# Reading a nanobody–phosphatase interface, one mutation at a time

Let's begin with a 121-residue nanobody, modelled with all three CDR loops against a largely helical patch of its target, serine/threonine protein phosphatase 1 from the Bacteroidota/Chlorobiota group.

Here is the target: MGLIAVGDIHGCLESLNALLDRLNPSSDDHLLFVGDYIDRGPDSRGVIDRLLDLRGSISCTFLRGNHEAMMIDYLDSGAFSLWRMNGGVSTLQSYLKGEGSEVHIPAAHAEFVRDTKLYHETDDFLFVHAGLRPDLTVEENLDQPDEEVLLWERGHLEASGLAWEKTVVCGHTPQPDPISHEKLILIDTGCVYHMKPGMGRLTAVHLPQREFIDVPYADG

And our starting design: QVQLVESGGGMVQPGGSLRLSCAASGFTFSFYYMSWVRRAPGKGPEWVSVILPDGLASSYADSVEGRFTISRDNAKNTLYLQMNSLKPEDTALYYCARNASYSDLLIFDYWGQGTQVTVSS

The two are predicted to dock like this:
Amino acid sequence: MGLIAVGDIHGCLESLNALLDRLNPSSDDHLLFVGDYIDRGPDSRGVIDRLLDLRGSISCTFLRGNHEAMMIDYLDSGAFSLWRMNGGVSTLQSYLKGEGSEVHIPAAHAEFVRDTKLYHETDDFLFVHAGLRPDLTVEENLDQPDEEVLLWERGHLEASGLAWEKTVVCGHTPQPDPISHEKLILIDTGCVYHMKPGMGRLTAVHLPQREFIDVPYADG
Amino acid sequence: QVQLVESGGGMVQPGGSLRLSCAASGFTFSFYYMSWVRRAPGKGPEWVSVILPDGLASSYADSVEGRFTISRDNAKNTLYLQMNSLKPEDTALYYCARNASYSDLLIFDYWGQGTQVTVSS
Repeated sequence: MGLIAVGDIHGCLESLNALLDRLNPSSDDHLLFVGDYIDRGPDSRGVIDRLLDLRGSISCTFLRGNHEAMMIDYLDSGAFSLWRMNGGVSTLQSYLKGEGSEVHIPAAHAEFVRDTKLYHETDDFLFVHAGLRPDLTVEENLDQPDEEVLLWERGHLEASGLAWEKTVVCGHTPQPDPISHEKLILIDTGCVYHMKPGMGRLTAVHLPQREFIDVPYADG
Repeated sequence: QVQLVESGGGMVQPGGSLRLSCAASGFTFSFYYMSWVRRAPGKGPEWVSVILPDGLASSYADSVEGRFTISRDNAKNTLYLQMNSLKPEDTALYYCARNASYSDLLIFDYWGQGTQVTVSS
């Protein structure tokens, strides 16, 4: 059984399909997705469809990204201002019915997003969308978890040291190449940002061996 | 250490334009939402505008929307505010500010010294 972590997809369905083809996971593998399935890219709805289908054939864990949290706020209260700034219009556009202006989000998709996990812990790794406070242990971070930290934090990338007793695996902050340090693995290689120099790859990592596999942006 | 240094202020007639700049150092500029905040004489701080870390979207106070444009150049670690159609009520000390919270964009942890904009005939 292999553990495979996948970086930020942001609506890049054809890039996800290309990555899955290259990974060719077996029914014995476990796929962990770090969040940010929606927004910015061309087919947020299609990405969620593909992940729901994949869940039916391979063991999966789906973490919550900050973009999923903003969608949940929208579904629960209609809050849209922050989500709109962060690309929520592209997600709503992927749910338009026919040529009309009516958005239809299927119950299964809303449930998928609401059921995402804030983090996932194994003996050797802590998986989270963005990060943890660098000055606290993993245990301390999780004792009273701060959702804003888990979904938005970037301070660990500036810290001179990390107090973490496990390797943290995350996305959220696009990098031209994945990071692989003793305490930090970062697999967001900016798939949706294919127009920026050095970006535009969707990356996965096999764990614990730290074997990185990627594909270039494939969505057009 | 985090430093934010504003420039580009000055005196201008109503209807005129100014472009403010803010040089950032001591932190990874491209990680942060950045804002402009102003303080008119005898008044408390008023948020003016905010821009995403990647620069692709922004938001404005009602009082300046359509007249002001926030932008950033992450390669130069610089934040900008283009101010057009200036009015006497835009007279204020303008601060470059780093946003401290992603869920509440009115919380700031570092400020510059400010640059004075005076709009008068």

Nobody has measured binding here; every structure and outcome is a computed prediction.

In the binder's CDR1, F31 lies against target R154, L157, E158 and T173, while T28 and Y32 also engage E158, and Y33 hydrogen-bonds to target N86. CDR2 gathers around target M85, with D54 reaching to target Y193. CDR3 hydrogen-bonds to target E148 and rests against L82 and W152.

Each step makes one mutation in the best binder so far, the incumbent.

## Step 1: F to Y at position 31

Swap in Y for F at position 31 and the binder ends up weaker in the prediction. F31 lies against target L157, T173 and probably the carbon stems of R154 and E158. The added hydroxyl may be awkward to bury there, but the variant has no reliable pose to check that against. We keep F31.

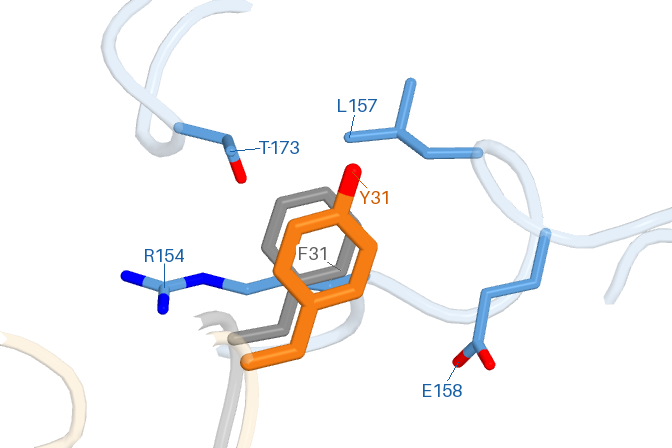
F to Y at position 31, old side chain gray and new one orange, with target R154, L157, E158 and T173 in blue. Only one of the repeated predictions is pictured each time, with dashes for its possible hydrogen bonds; the text follows the consensus of the predictions, so the two can differ.

## Step 2: P to A at position 53

The effect of P to A at position 53? Predicted engagement is comparable to the incumbent's. Either residue only grazes target R154, so the proline ring seems to offer little directly at this CDR2 site. The incumbent stays.

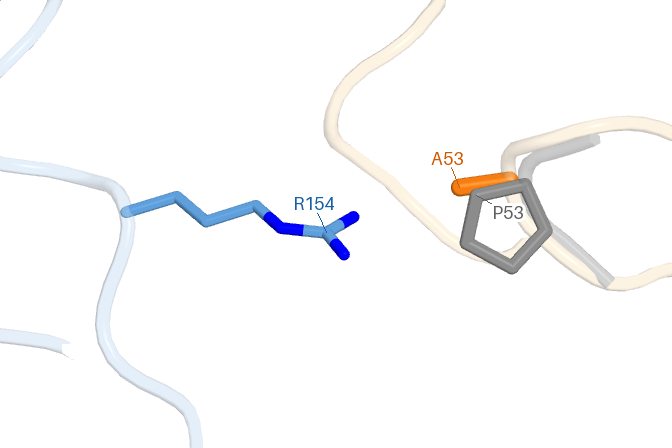
P to A at position 53, beside target R154.

## Step 3: A to G at position 57

In our computational screen, A to G at position 57 is predicted to strengthen binding. In CDR2, A57 rests against target M85. Glycine hardly reaches it, but binder Y33 now makes contact with that methionine. Perhaps removing the methyl lets the surfaces settle together. This becomes the incumbent.

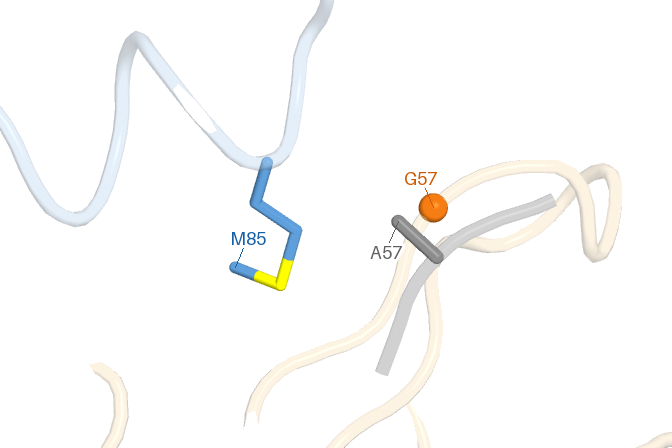
A to G at position 57, beside target M85.

## Step 4: G to M at position 57

Put M in place of G at position 57 and the modelled binder ends up far weaker. Where glycine skims target M85, methionine leaves the complex without a dependable pose. Given that alanine also trails glycine, I suspect there is little room here. G57 stays.

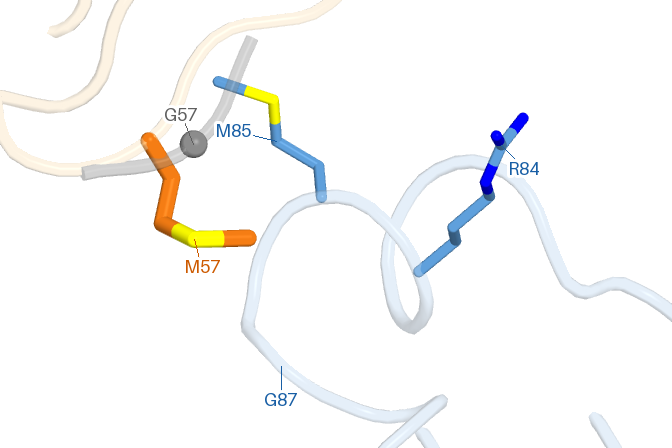
G to M at position 57, with target R84, M85 and G87.

## Step 5: S to T at position 103

With S to T at position 103, computed engagement improves on the incumbent's. This CDR3 serine hydrogen-bonds to target E148. Threonine keeps that bond and adds packing against target L82 and W152. Its extra methyl plausibly reaches the hydrophobic surface while the hydroxyl still serves the carboxylate. We carry T103 forward alongside G57.

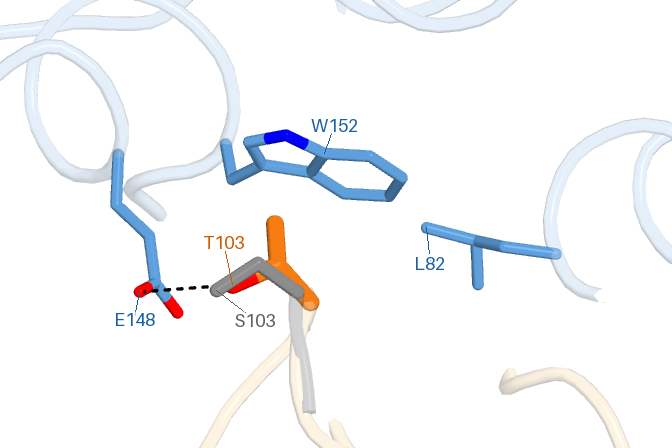
S to T at position 103, with target L82, E148 and W152.

## Step 6: Y to E at position 102

In our screen, Y to E at position 102 is predicted to weaken binding sharply. Y102, in CDR3, lies against target E148 and W152 and makes a backbone hydrogen bond to E148. Glutamate retains that bond and the W152 contact, but loses the E148 packing, and binder T103 comes away from target L82. Repulsion between neighbouring carboxylates could contribute. We keep Y102.

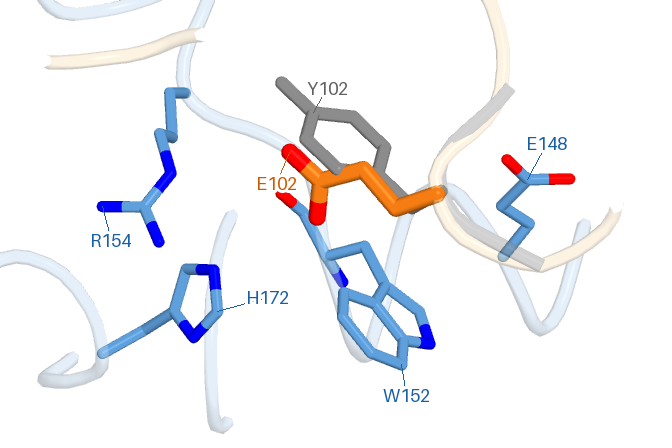
Y to E at position 102, with target E148, W152, R154 and H172.

## Step 7: Y to L at position 102

Swap in L for Y at position 102 and we get a much weaker predicted binder. Leucine keeps and loses the same contacts as glutamate, including the loss between binder T103 and target L82. It is neutral, so charge cannot explain both results. More likely, the broad aromatic ring helps seat CDR3. Y102 remains.

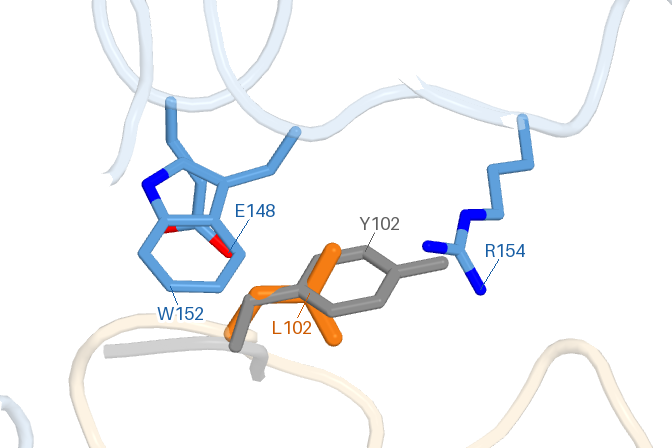
Y to L at position 102, with target E148, W152 and R154.

## Step 8: D to Q at position 54

What does D to Q at position 54 do? Modelled engagement falls far below the incumbent's. D54, in CDR2, hydrogen-bonds to target Y193, whereas the glutamine variant cannot be placed with confidence. Glutamine is longer and uncharged, so reach, charge or loop shape could matter. We keep D54.

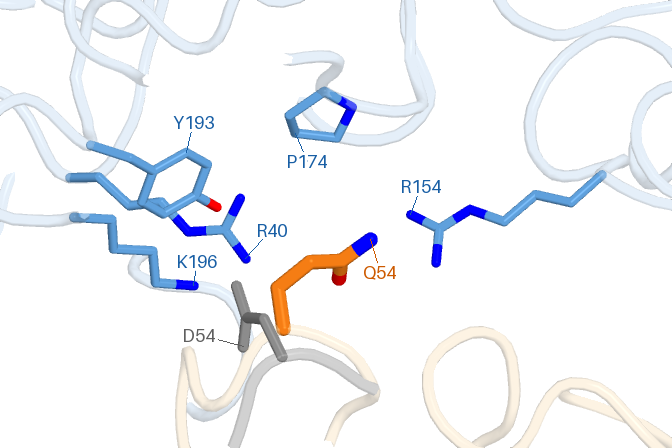
D to Q at position 54, with the variant laid onto the earlier design's pose near target R40, R154, P174, Y193 and K196.

## Step 9: S to T at position 58

By our calculations, S to T at position 58 is expected to leave binding about the same. Both side chains merely brush target M85. Binder S59 regains the M85 contact it has in the starting design, without an evident benefit. The incumbent keeps S58.

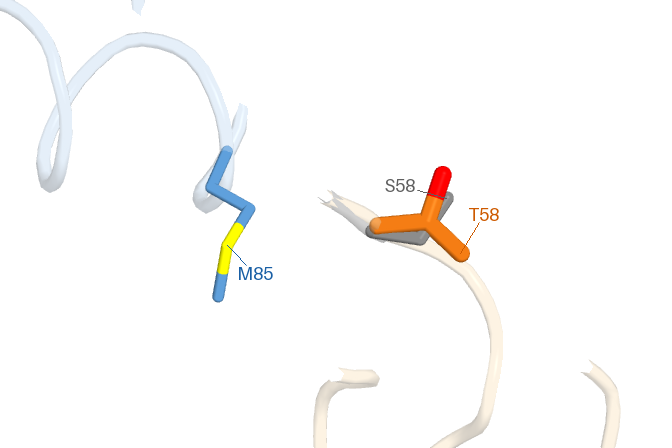
S to T at position 58, beside target M85.

## Step 10: F to T at position 31

Change F to T at position 31 and the binder comes out far weaker in the prediction. The ring's packing across target R154, L157, E158 and T173 shrinks to a glancing touch on R154. Binder T28 and Y32 also lose their hydrogen bonds to E158. That suggests F31 positions its CDR1 neighbours as well as burying surface. It stays.

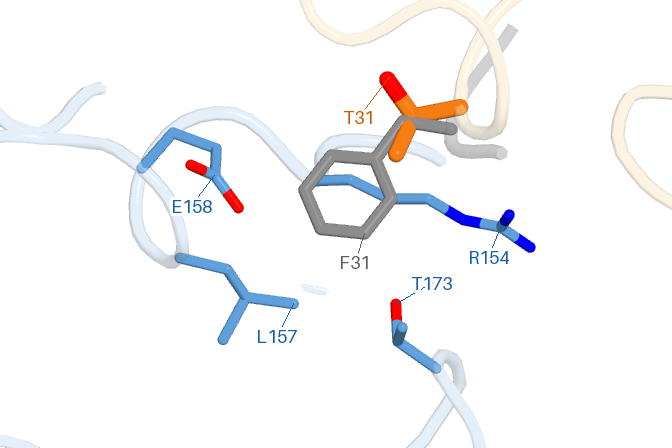
F to T at position 31, with target R154, L157, E158 and T173.

## Step 11: P to A at position 53

For P to A at position 53, now alongside G57 and T103, predicted engagement is better than the incumbent's. Alanine, like proline, scarcely meets target R154. Elsewhere, binder S59 gains packing on target M85, binder Y33 loses its bond to N86 and its contact with W152, and binder Y102 stops packing against E148.

Those contacts don't readily explain the gain. Notice, though, that this mutation makes little difference in step 2, so its effect appears to depend on the surrounding sequence. A53 joins the incumbent.

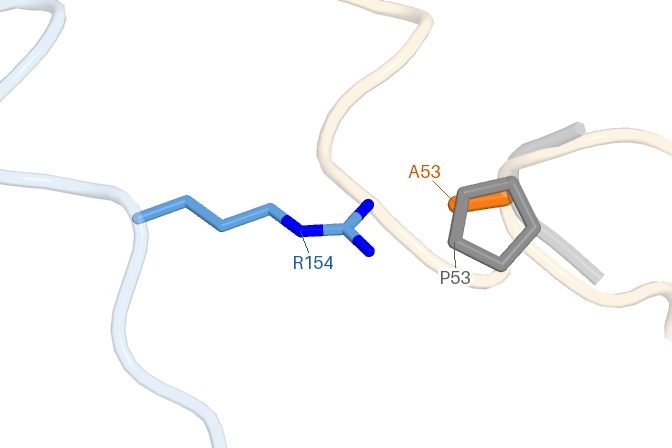
P to A at position 53, with target R154 nearby.

## Step 12: T to Y at position 103

In the screen, T to Y at position 103 is predicted to weaken binding. Tyrosine hydrogen-bonds to target E147 and W152 and lies against E148 and W152, while binder Y33 recovers its bond to target N86. But threonine's bond to E148 and its packing on L82 are gone. Those seem to be worth more than their replacements. We keep T103.

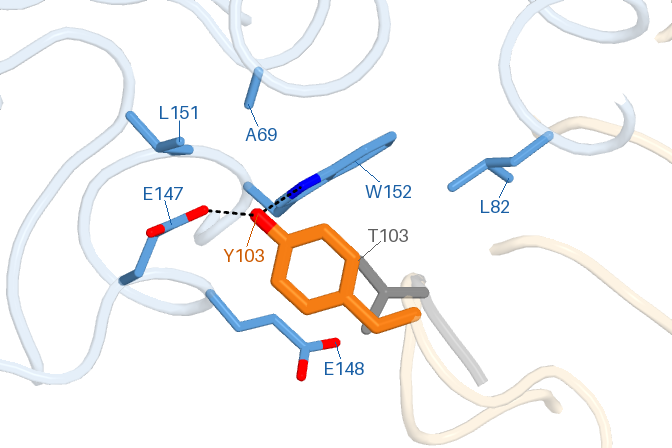
T to Y at position 103, with target A69, L82, E147, E148, L151 and W152.

## Step 13: Y to F at position 32

Swap in F for Y at position 32 and the computed binding ends up weaker. Y32 hydrogen-bonds to target E158; phenylalanine makes no consistent contact with the target. Only the hydroxyl differs, so that bond is probably what this CDR1 residue contributes. Y32 stays.

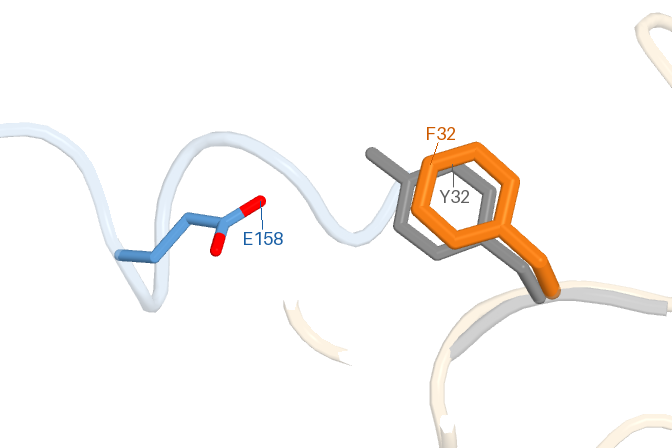
Y to F at position 32, beside target E158.

## Step 14: S to K at position 30

The effect of S to K at position 30? Modelled engagement is on a par with the incumbent's. Both residues make only marginal contact with target R154, so the long, charged lysine may simply point from CDR1 into solvent. We keep S30.

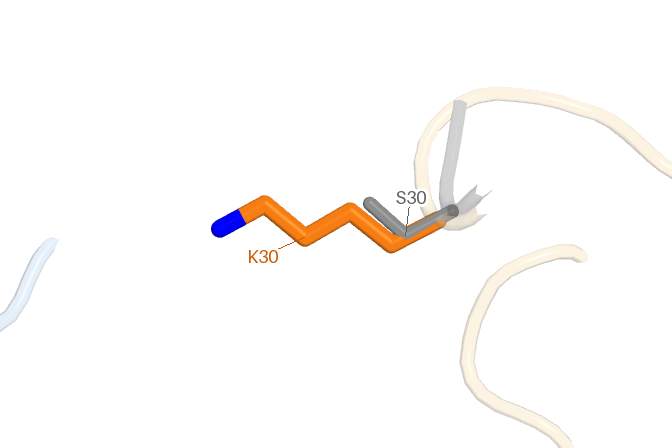
S to K at position 30, with no target residue close enough to be drawn.

## Positions 53, 57 and 103 together

The best design of the series combines A to G at position 57, S to T at position 103 and P to A at position 53. It is predicted to bind far better than the start, with a confidently modelled interface.

Its sequence is: QVQLVESGGGMVQPGGSLRLSCAASGFTFSFYYMSWVRRAPGKGPEWVSVILADGLGSSYADSVEGRFTISRDNAKNTLYLQMNSLKPEDTALYYCARNASYTDLLIFDYWGQGTQVTVSS

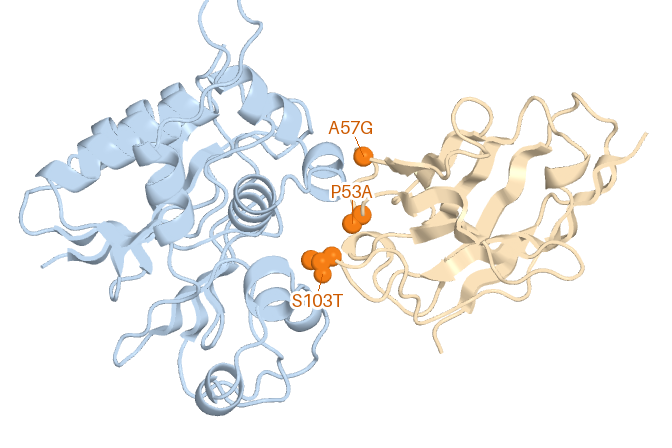
The whole final complex, target pale blue and binder pale orange, with side chains that differ from the start as orange spheres.

So what does this target want? Around target R154, L157 and E158, the predictions favor phenylalanine at binder position 31, over both tyrosine and threonine, with T28 and the Y32 hydroxyl bonding to E158.

Around target E148, W152 and L82, they favor a CDR3 that combines hydrogen bonds with packing. S101 bonds to E148, the aromatic Y102 lies against W152, the small, hydroxyl-bearing T103 does both jobs, and L105 covers L82.

Near target M85, binder L52 and S59 supply the packing. Here the predictions prefer glycine at 57 and, with G57 and T103 present, alanine at 53. They also prefer aspartate to glutamine at 54, although its bond to target Y193 is not among the final contacts.

Binder positions 30 and 58 tolerate the mutations tried. What the predictions advise against is bulk at 57 or 103, losing the rings at 31 or 102, and removing the hydroxyl at 32.